# Nanobody substitutions against a DUF695 domain-containing protein

The nanobody covers a surface built mainly from β-strands, where aromatic and aliphatic side chains lie among charged residues and neighbouring loops. This surface belongs to a DUF695 domain-containing protein from Gammaproteobacteria, and the sequence shown may be a single domain of it.

Target: MTQYFQVHQDKFKQLASVACSLKATLNTKFHRYWIDTAEQYPAEVAPLLKQLDQLLEDIDKEDMALLQEGTAECSLIVAEWSVFFAGEGSYMIYSYQPAAIAEFNADIHLEKNRNTTERIHFTKALADGWYIEYLNEP

Starting nanobody: EVQLVESGGGLVQAGGSLRLSCVASGISFSKFDIAWYRQPPGNERDWVATIFLRKPILADSVKGRFTVSRDNAKNTLYLQMNSLEPEDTATYYCWDDRRNIWGQGTLVTVSS

In silico complex, binder last:
Amino acid sequence: MTQYFQVHQDKFKQLASVACSLKATLNTKFHRYWIDTAEQYPAEVAPLLKQLDQLLEDIDKEDMALLQEGTAECSLIVAEWSVFFAGEGSYMIYSYQPAAIAEFNADIHLEKNRNTTERIHFTKALADGWYIEYLNEP
Amino acid sequence: EVQLVESGGGLVQAGGSLRLSCVASGISFSKFDIAWYRQPPGNERDWVATIFLRKPILADSVKGRFTVSRDNAKNTLYLQMNSLEPEDTATYYCWDDRRNIWGQGTLVTVSS
């Protein structure tokens, strides 16, 4: 995830700008956006949707969440993956301006060091207000 | 055909609790985040809570009082409402945003 973000860092920066402009125009507390759904929105946002669709496609994604969380006027979530069984599971996401920060410690949180039999939660800073967020609930 | 059905509403005293259920049919539940909305009498629908993947997200007005969960084996989204206030009086709906499908709603009345 970190290397993928670094390769696409300009795309993530543009994504934050365009998606937050869309959120402000829609004036919403929470919205899940799907690519290729322009017909469901006012015509005035069509240029933003065209840009947003291209940026999401460039990073191989088809949806994202736009939300207001904590003190941030705009927070974003782009899913990478999630897995769960009967009450157990994990997720890994890209998070823009998250409300809560869980400290990252390489000695216990790097993939090679994780003890997946225990609960693990961290947010790892990337750049431009983006973080990796990981949760494992065994 | 996709259907969403809410249940669990009723009359409750202020400070009380209720648990709402939203049962989905006609969908594979594993791919969807279904949200809770509410419509107070004479007002517009307002977002309450959702689960995005496994991450619960709640509106600021209900944080600390409400929790949201899902049971994928039962195709059910839950809303646990604690410390209810008269301002929580509304018809509560679940919504599938990808398909723009609403349930019929379940009425919650909180008396003072």

All structures are models, and every gain, loss or tie in binding comes from computation rather than measurement. Residues are numbered sequentially along each chain, without an antibody numbering scheme. Each round alters the parent, meaning the best design so far, and is compared with it.

## Round 1: T50->M

Binder T50, in CDR2, rests against target F30. With methionine in its place, computed binding goes down. The model cannot place this variant on the target with confidence, so its contacts are unknown. The longer side chain may not fit the space beside F30, and the parent keeps T50.

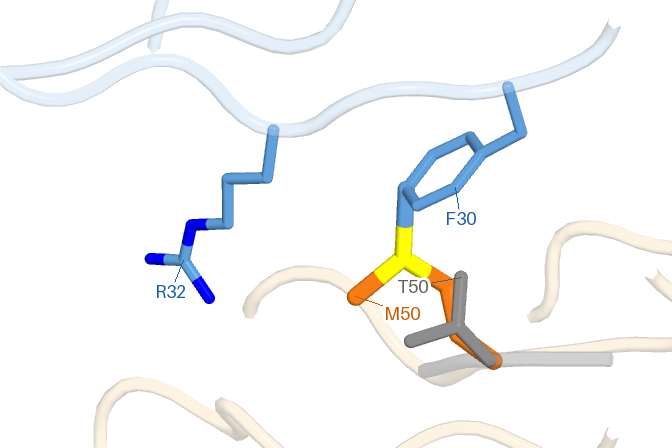
T50->M beside target F30 and R32, with the old side chain in gray, the new one in orange and target residues in blue. Only one of the repeated predictions is pictured each time, with dashes for its possible hydrogen bonds; the discussion ignores those that don't recur across predictions.

## Round 2: R98->V

Binder R98, in CDR3, lies against target W34. The predicted effect of valine here is negative, and no reliable bound arrangement emerges. Arginine can lay its long chain and flat, charged tip along an indole ring, an interaction that a short valine probably cannot replace. R98 stays.

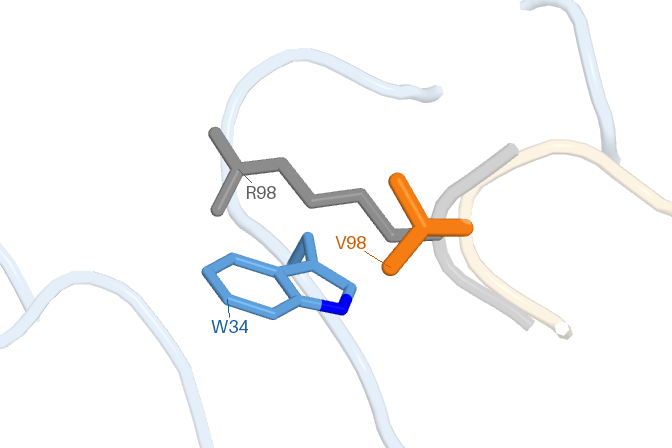
R98->V with target W34.

## Round 3: T50->V

This substitution exchanges the hydroxyl of binder T50, next to target F30, for a methyl group. Computed binding is essentially unchanged. V50 still touches F30, although binder L53 loses target S82 and binder R54 loses target G89. Valine and threonine have nearly the same shape, which suggests that size matters more here than the hydroxyl. The parent is retained.

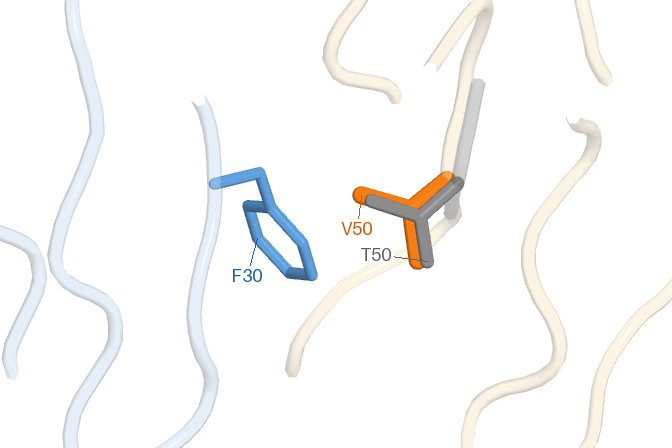
T50->V with target F30.

## Round 4: I57->V

Binder I57, in CDR2, contacts target L67, and valine shortens it by one carbon. The variant comes out level in the prediction. V57 still reaches L67, so the missing carbon appears to contribute little. I57 remains in the parent.

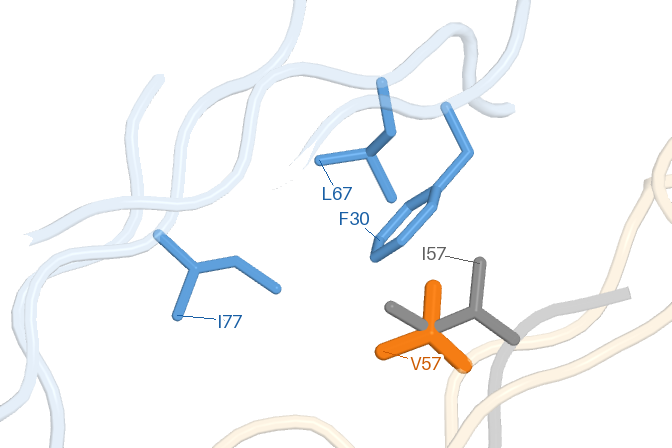
I57->V near target F30, L67 and I77.

## Round 5: R54->Y

Binder R54, in CDR2, lies along target F84, E88, G89 and Y91 and forms a hydrogen bond to the E88 backbone. When tyrosine replaces it, computed binding goes up.

Of those partners, Y54 keeps only F84, and binder W47 also loses its contact with target K29. The contacts therefore do not explain the gain. One possibility is that confining a long, charged arginine here costs more than its interactions return. Y54 is carried forward.

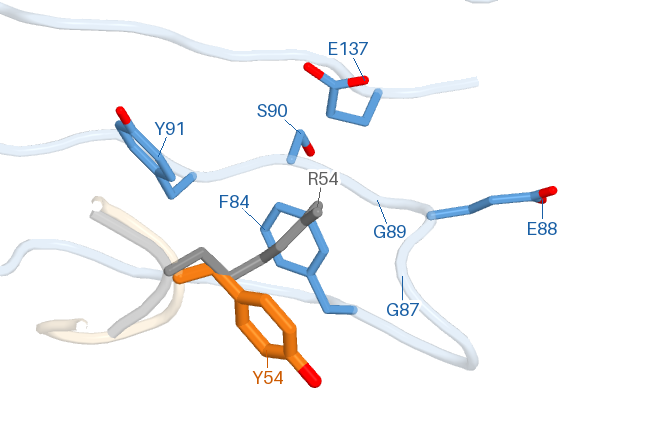
R54->Y among target F84, E88, G89 and Y91.

## Round 6: L53->R

Binder L53, in CDR2, touches target A79 in the parent. The arginine variant comes out ahead in the prediction.

R53 keeps the A79 contact and forms salt bridges with target E62 and D63, despite sitting near the positive charge of target R32. The adjacent binder F52 gains a contact with D63. The site probably suits a side chain that can both cover A79 and offer a polar group to the charged residues around it, which leucine cannot do. R53 joins the parent.

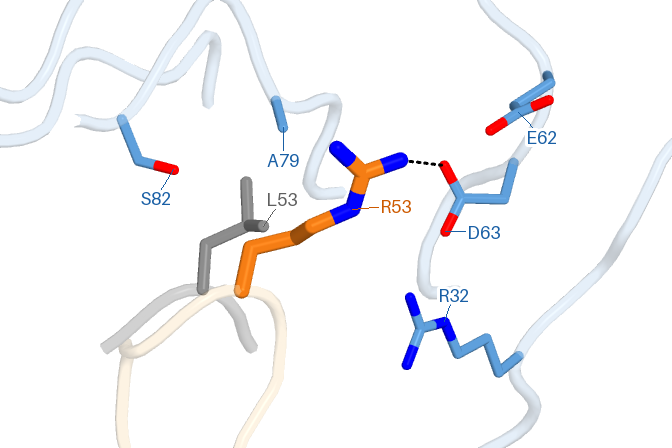
L53->R near target R32, E62, D63 and A79.

## Round 7: F52->L

The ring of binder F52, in CDR2, sits among target R32, D63, M64, A65 and I77. Substituting leucine has a negative predicted effect.

L52 retains only R32. Binder R53 also loses target A79, while binder W47 regains target K29. Leucine is hydrophobic, but it seems to lack the breadth and flatness needed to cover this patch. F52 is kept.

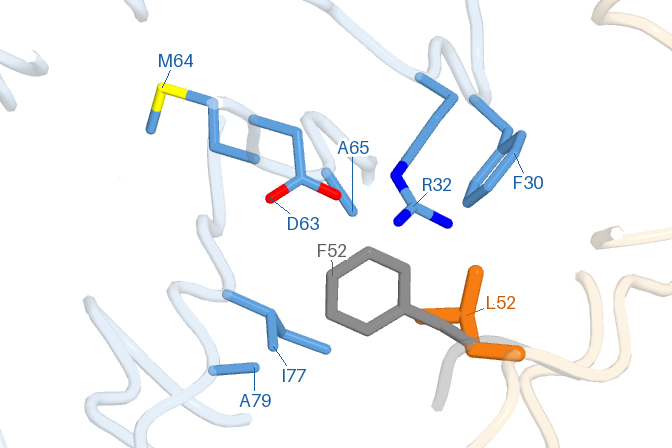
F52->L among target R32, D63, M64, A65 and I77.

## Round 8: R53->E

Glutamate reverses the charge of binder R53, which bridges to target E62 and D63 and touches A79. The prediction shows no appreciable difference.

E53 keeps A79 and pairs with target R32, but it now lies near the like charge of D63. Elsewhere, binder D97 gains a hydrogen bond to target W34, and binder F52 loses target D63. Because the target presents both charges here, either sign can apparently find a partner at the price of some repulsion. The parent keeps R53.

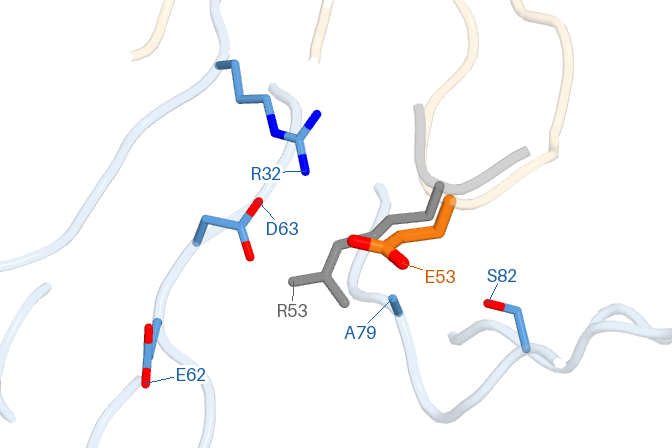
R53->E with target R32, E62, D63 and A79.

## Round 9: F32->L

Binder F32, in CDR1, has no persistent contact with the target. Leucine leaves computed binding about where it was. L32 likewise makes no lasting contact, and binder F52 loses its contact with target D63. The tie is consistent with a position outside the interface, and F32 stays.

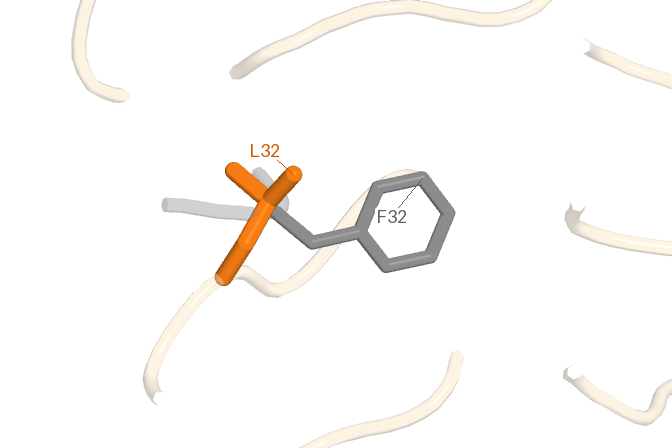
F32->L in the binder, with no target residue close enough to be drawn.

## Round 10: F52->V

Valine puts a small, branched side chain in place of the binder F52 ring, which contacts target R32, D63, M64, A65 and I77. This variant comes out behind in the prediction.

V52 touches target F30, R32 and A65 but gives up D63, M64 and I77. A contact gained between binder D97 and target R32 does not make up the difference. As with leucine, the likely cause is incomplete coverage of the patch. The parent is unchanged.

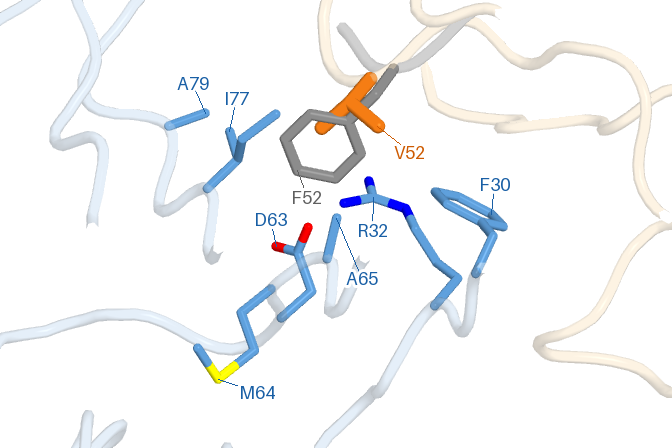
F52->V among target F30, R32, D63, M64, A65 and I77.

## Round 11: F52->Y

Tyrosine adds a hydroxyl to binder F52, whose ring spans the target from R32 to I77 by way of D63, M64 and A65. The predicted effect is neutral.

Y52 lies against target R32, I77 and A79, and it forms hydrogen bonds to D63 and the A79 backbone. It loses M64 and A65, while binder D97 gains target R32. The new bonds may simply offset the lost packing and the cost of removing water from the hydroxyl. Together with the leucine and valine results, this points to the aromatic ring as the important feature. F52 remains.

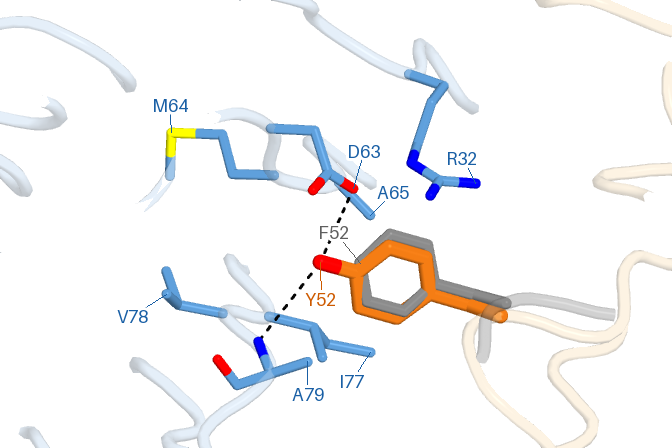
F52->Y with target R32, D63, M64, A65, I77 and A79.

## Round 12: T50->R

Arginine brings length and positive charge to the place where binder T50 meets target F30. Computed binding goes down sharply, and the model finds no trustworthy placement for the nanobody.

Crowding is a plausible cause, since both long side chains tried here lower predicted binding while valine preserves it. A charge confined near target F30 and R32 could explain why arginine costs more than methionine. T50 is retained.

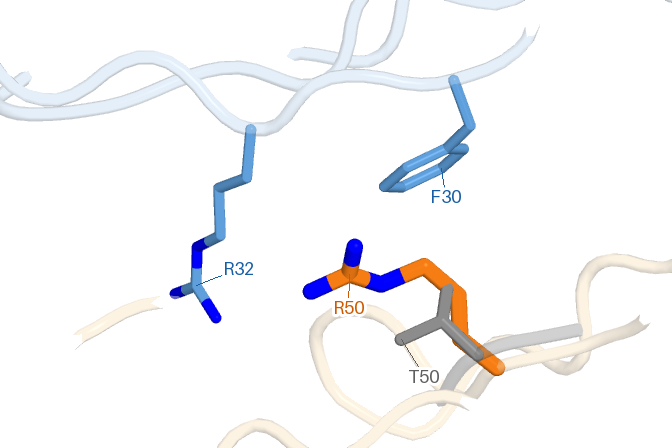
T50->R beside target F30 and R32.

## Round 13: Y54->W

In the current parent, binder Y54 touches target S82 and F84. With the larger tryptophan, computed binding holds steady. W54 keeps F84 and loses S82, so the extra ring surface appears to find nothing useful to cover. The parent keeps Y54.

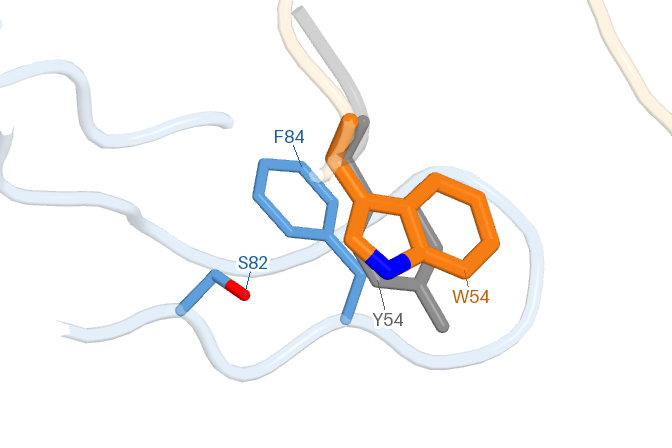
Y54->W with target S82 and F84.

## Round 14: R53->W

Tryptophan removes the charge with which binder R53 engages target E62 and D63, next to its contact with A79. Variant and parent come out about even in the prediction.

W53 still covers A79 and forms a hydrogen bond to D63, so the salt bridges seem dispensable. Arginine, glutamate and tryptophan all combine the A79 contact with a nearby polar interaction, which may be what leucine lacks. R53 stays.

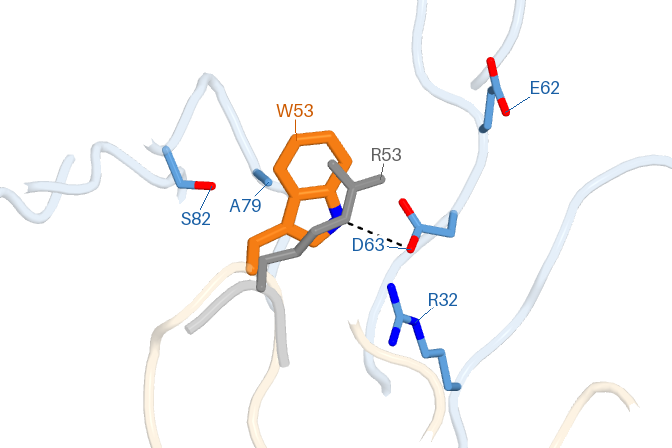
R53->W near target R32, E62, D63 and A79.

## Round 15: Y54->A

Alanine removes the ring that binder Y54 holds against target S82 and F84. The predicted effect is positive.

A54 touches target G89, and binder framework residue R70 now contacts target F84. A small side chain may let CDR2 settle close to the glycine while leaving F84 accessible to the framework. This would fit alanine's predicted advantage over the bulky residues tried here, although it does not explain why tyrosine improves on arginine. A54 is carried forward.

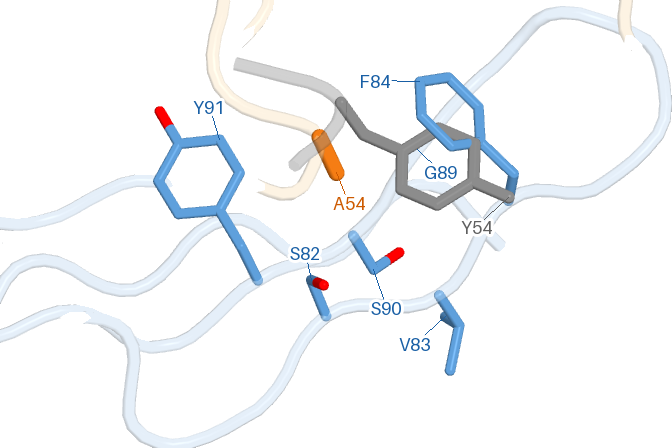
Y54->A among target S82, F84, G89 and Y91.

## Round 16: I57->L + D97->G

In this parent, binder I57 contacts target I77, while binder D97, in CDR3, only grazes target R32 and W34. With both substitutions, computed binding goes up.

L57 reaches target F30 and L67 as well as I77, and G97 has no lasting contact with the target. Leucine branches farther from the backbone than isoleucine or valine, which may fit this hydrophobic cluster better. Glycine may relax CDR3 or remove a poorly used charge. Neither substitution is tested alone, so the gain cannot be assigned to either, and both enter the parent.

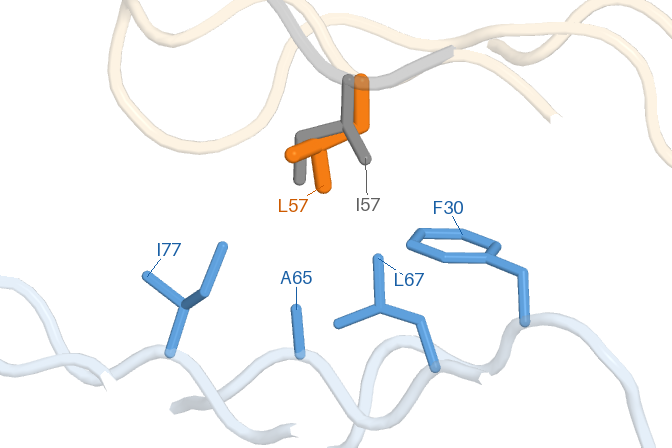
I57->L with target F30, A65, L67 and I77.

## Round 17: K31->R

Binder K31, in CDR1, makes no sustained contact with the target. Arginine produces no clear shift in computed binding. R31 preserves the charge and also finds no steady partner, which probably accounts for the tie. K31 is kept.

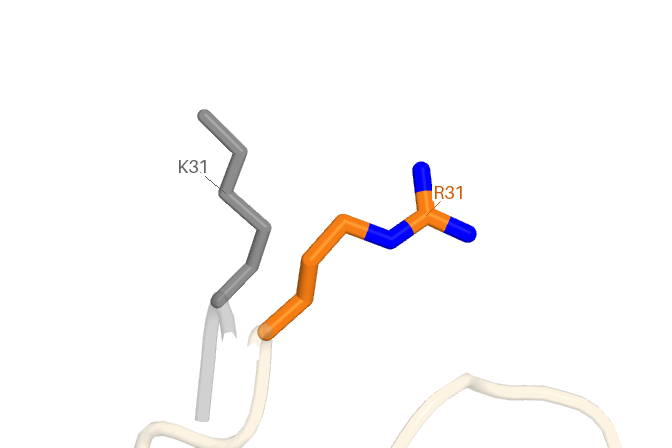
K31->R in the binder, with no target residue near enough to be drawn.

## The resulting design

The best design is the one from round 16, which differs from the start by L53->R + R54->A + I57->L + D97->G. It comes out far ahead of the starting nanobody in the prediction, and its interface is modelled with confidence.

Final nanobody: EVQLVESGGGLVQAGGSLRLSCVASGISFSKFDIAWYRQPPGNERDWVATIFRAKPLLADSVKGRFTVSRDNAKNTLYLQMNSLEPEDTATYYCWDGRRNIWGQGTLVTVSS

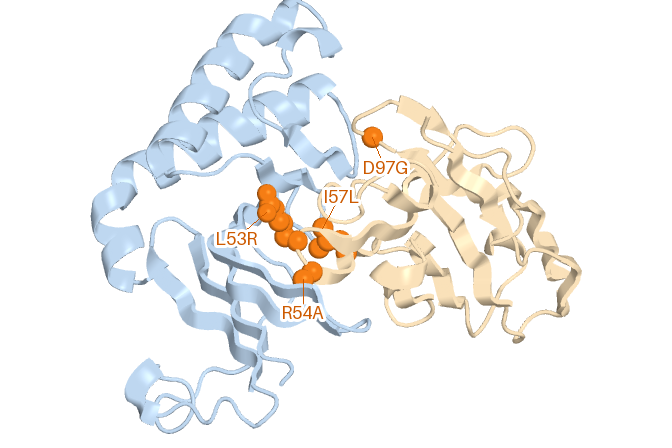
The final complex, with the target in pale blue, the binder in pale orange and the side chains that differ from the start as orange spheres.

## What the predictions favor on this surface

CDR2 carries much of the modelled interface. The predictions favor an aromatic ring at binder position 52, against target R32 and I77, and a compact threonine or valine at position 50, against target F30. Position 53 accepts either charge or tryptophan, apparently provided that it covers target A79 and makes a polar contact nearby. Alanine does best among the residues tried at position 54, beside target G89, with binder I51, R70 and N72 covering target F84. A hydrophobic residue suits position 57, near target F30, L67 and I77, though leucine's advantage is seen only together with G97. In CDR3, arginine at position 98 is favored over valine against target W34.

Other modelled contacts are untested by substitution. Binder D33, D46, K55 and K63 form salt bridges with target R32, K29, E133 and E69, respectively. Binder W47 rests against target F30, and binder D60 forms a hydrogen bond to the backbone of target G70.

The predictions argue against long side chains at binder position 50, especially arginine, and against aliphatic replacements for F52 or R98. Bulk at position 54 is also less favored, while the conservative changes tried at binder positions 31 and 32 bring no predicted benefit.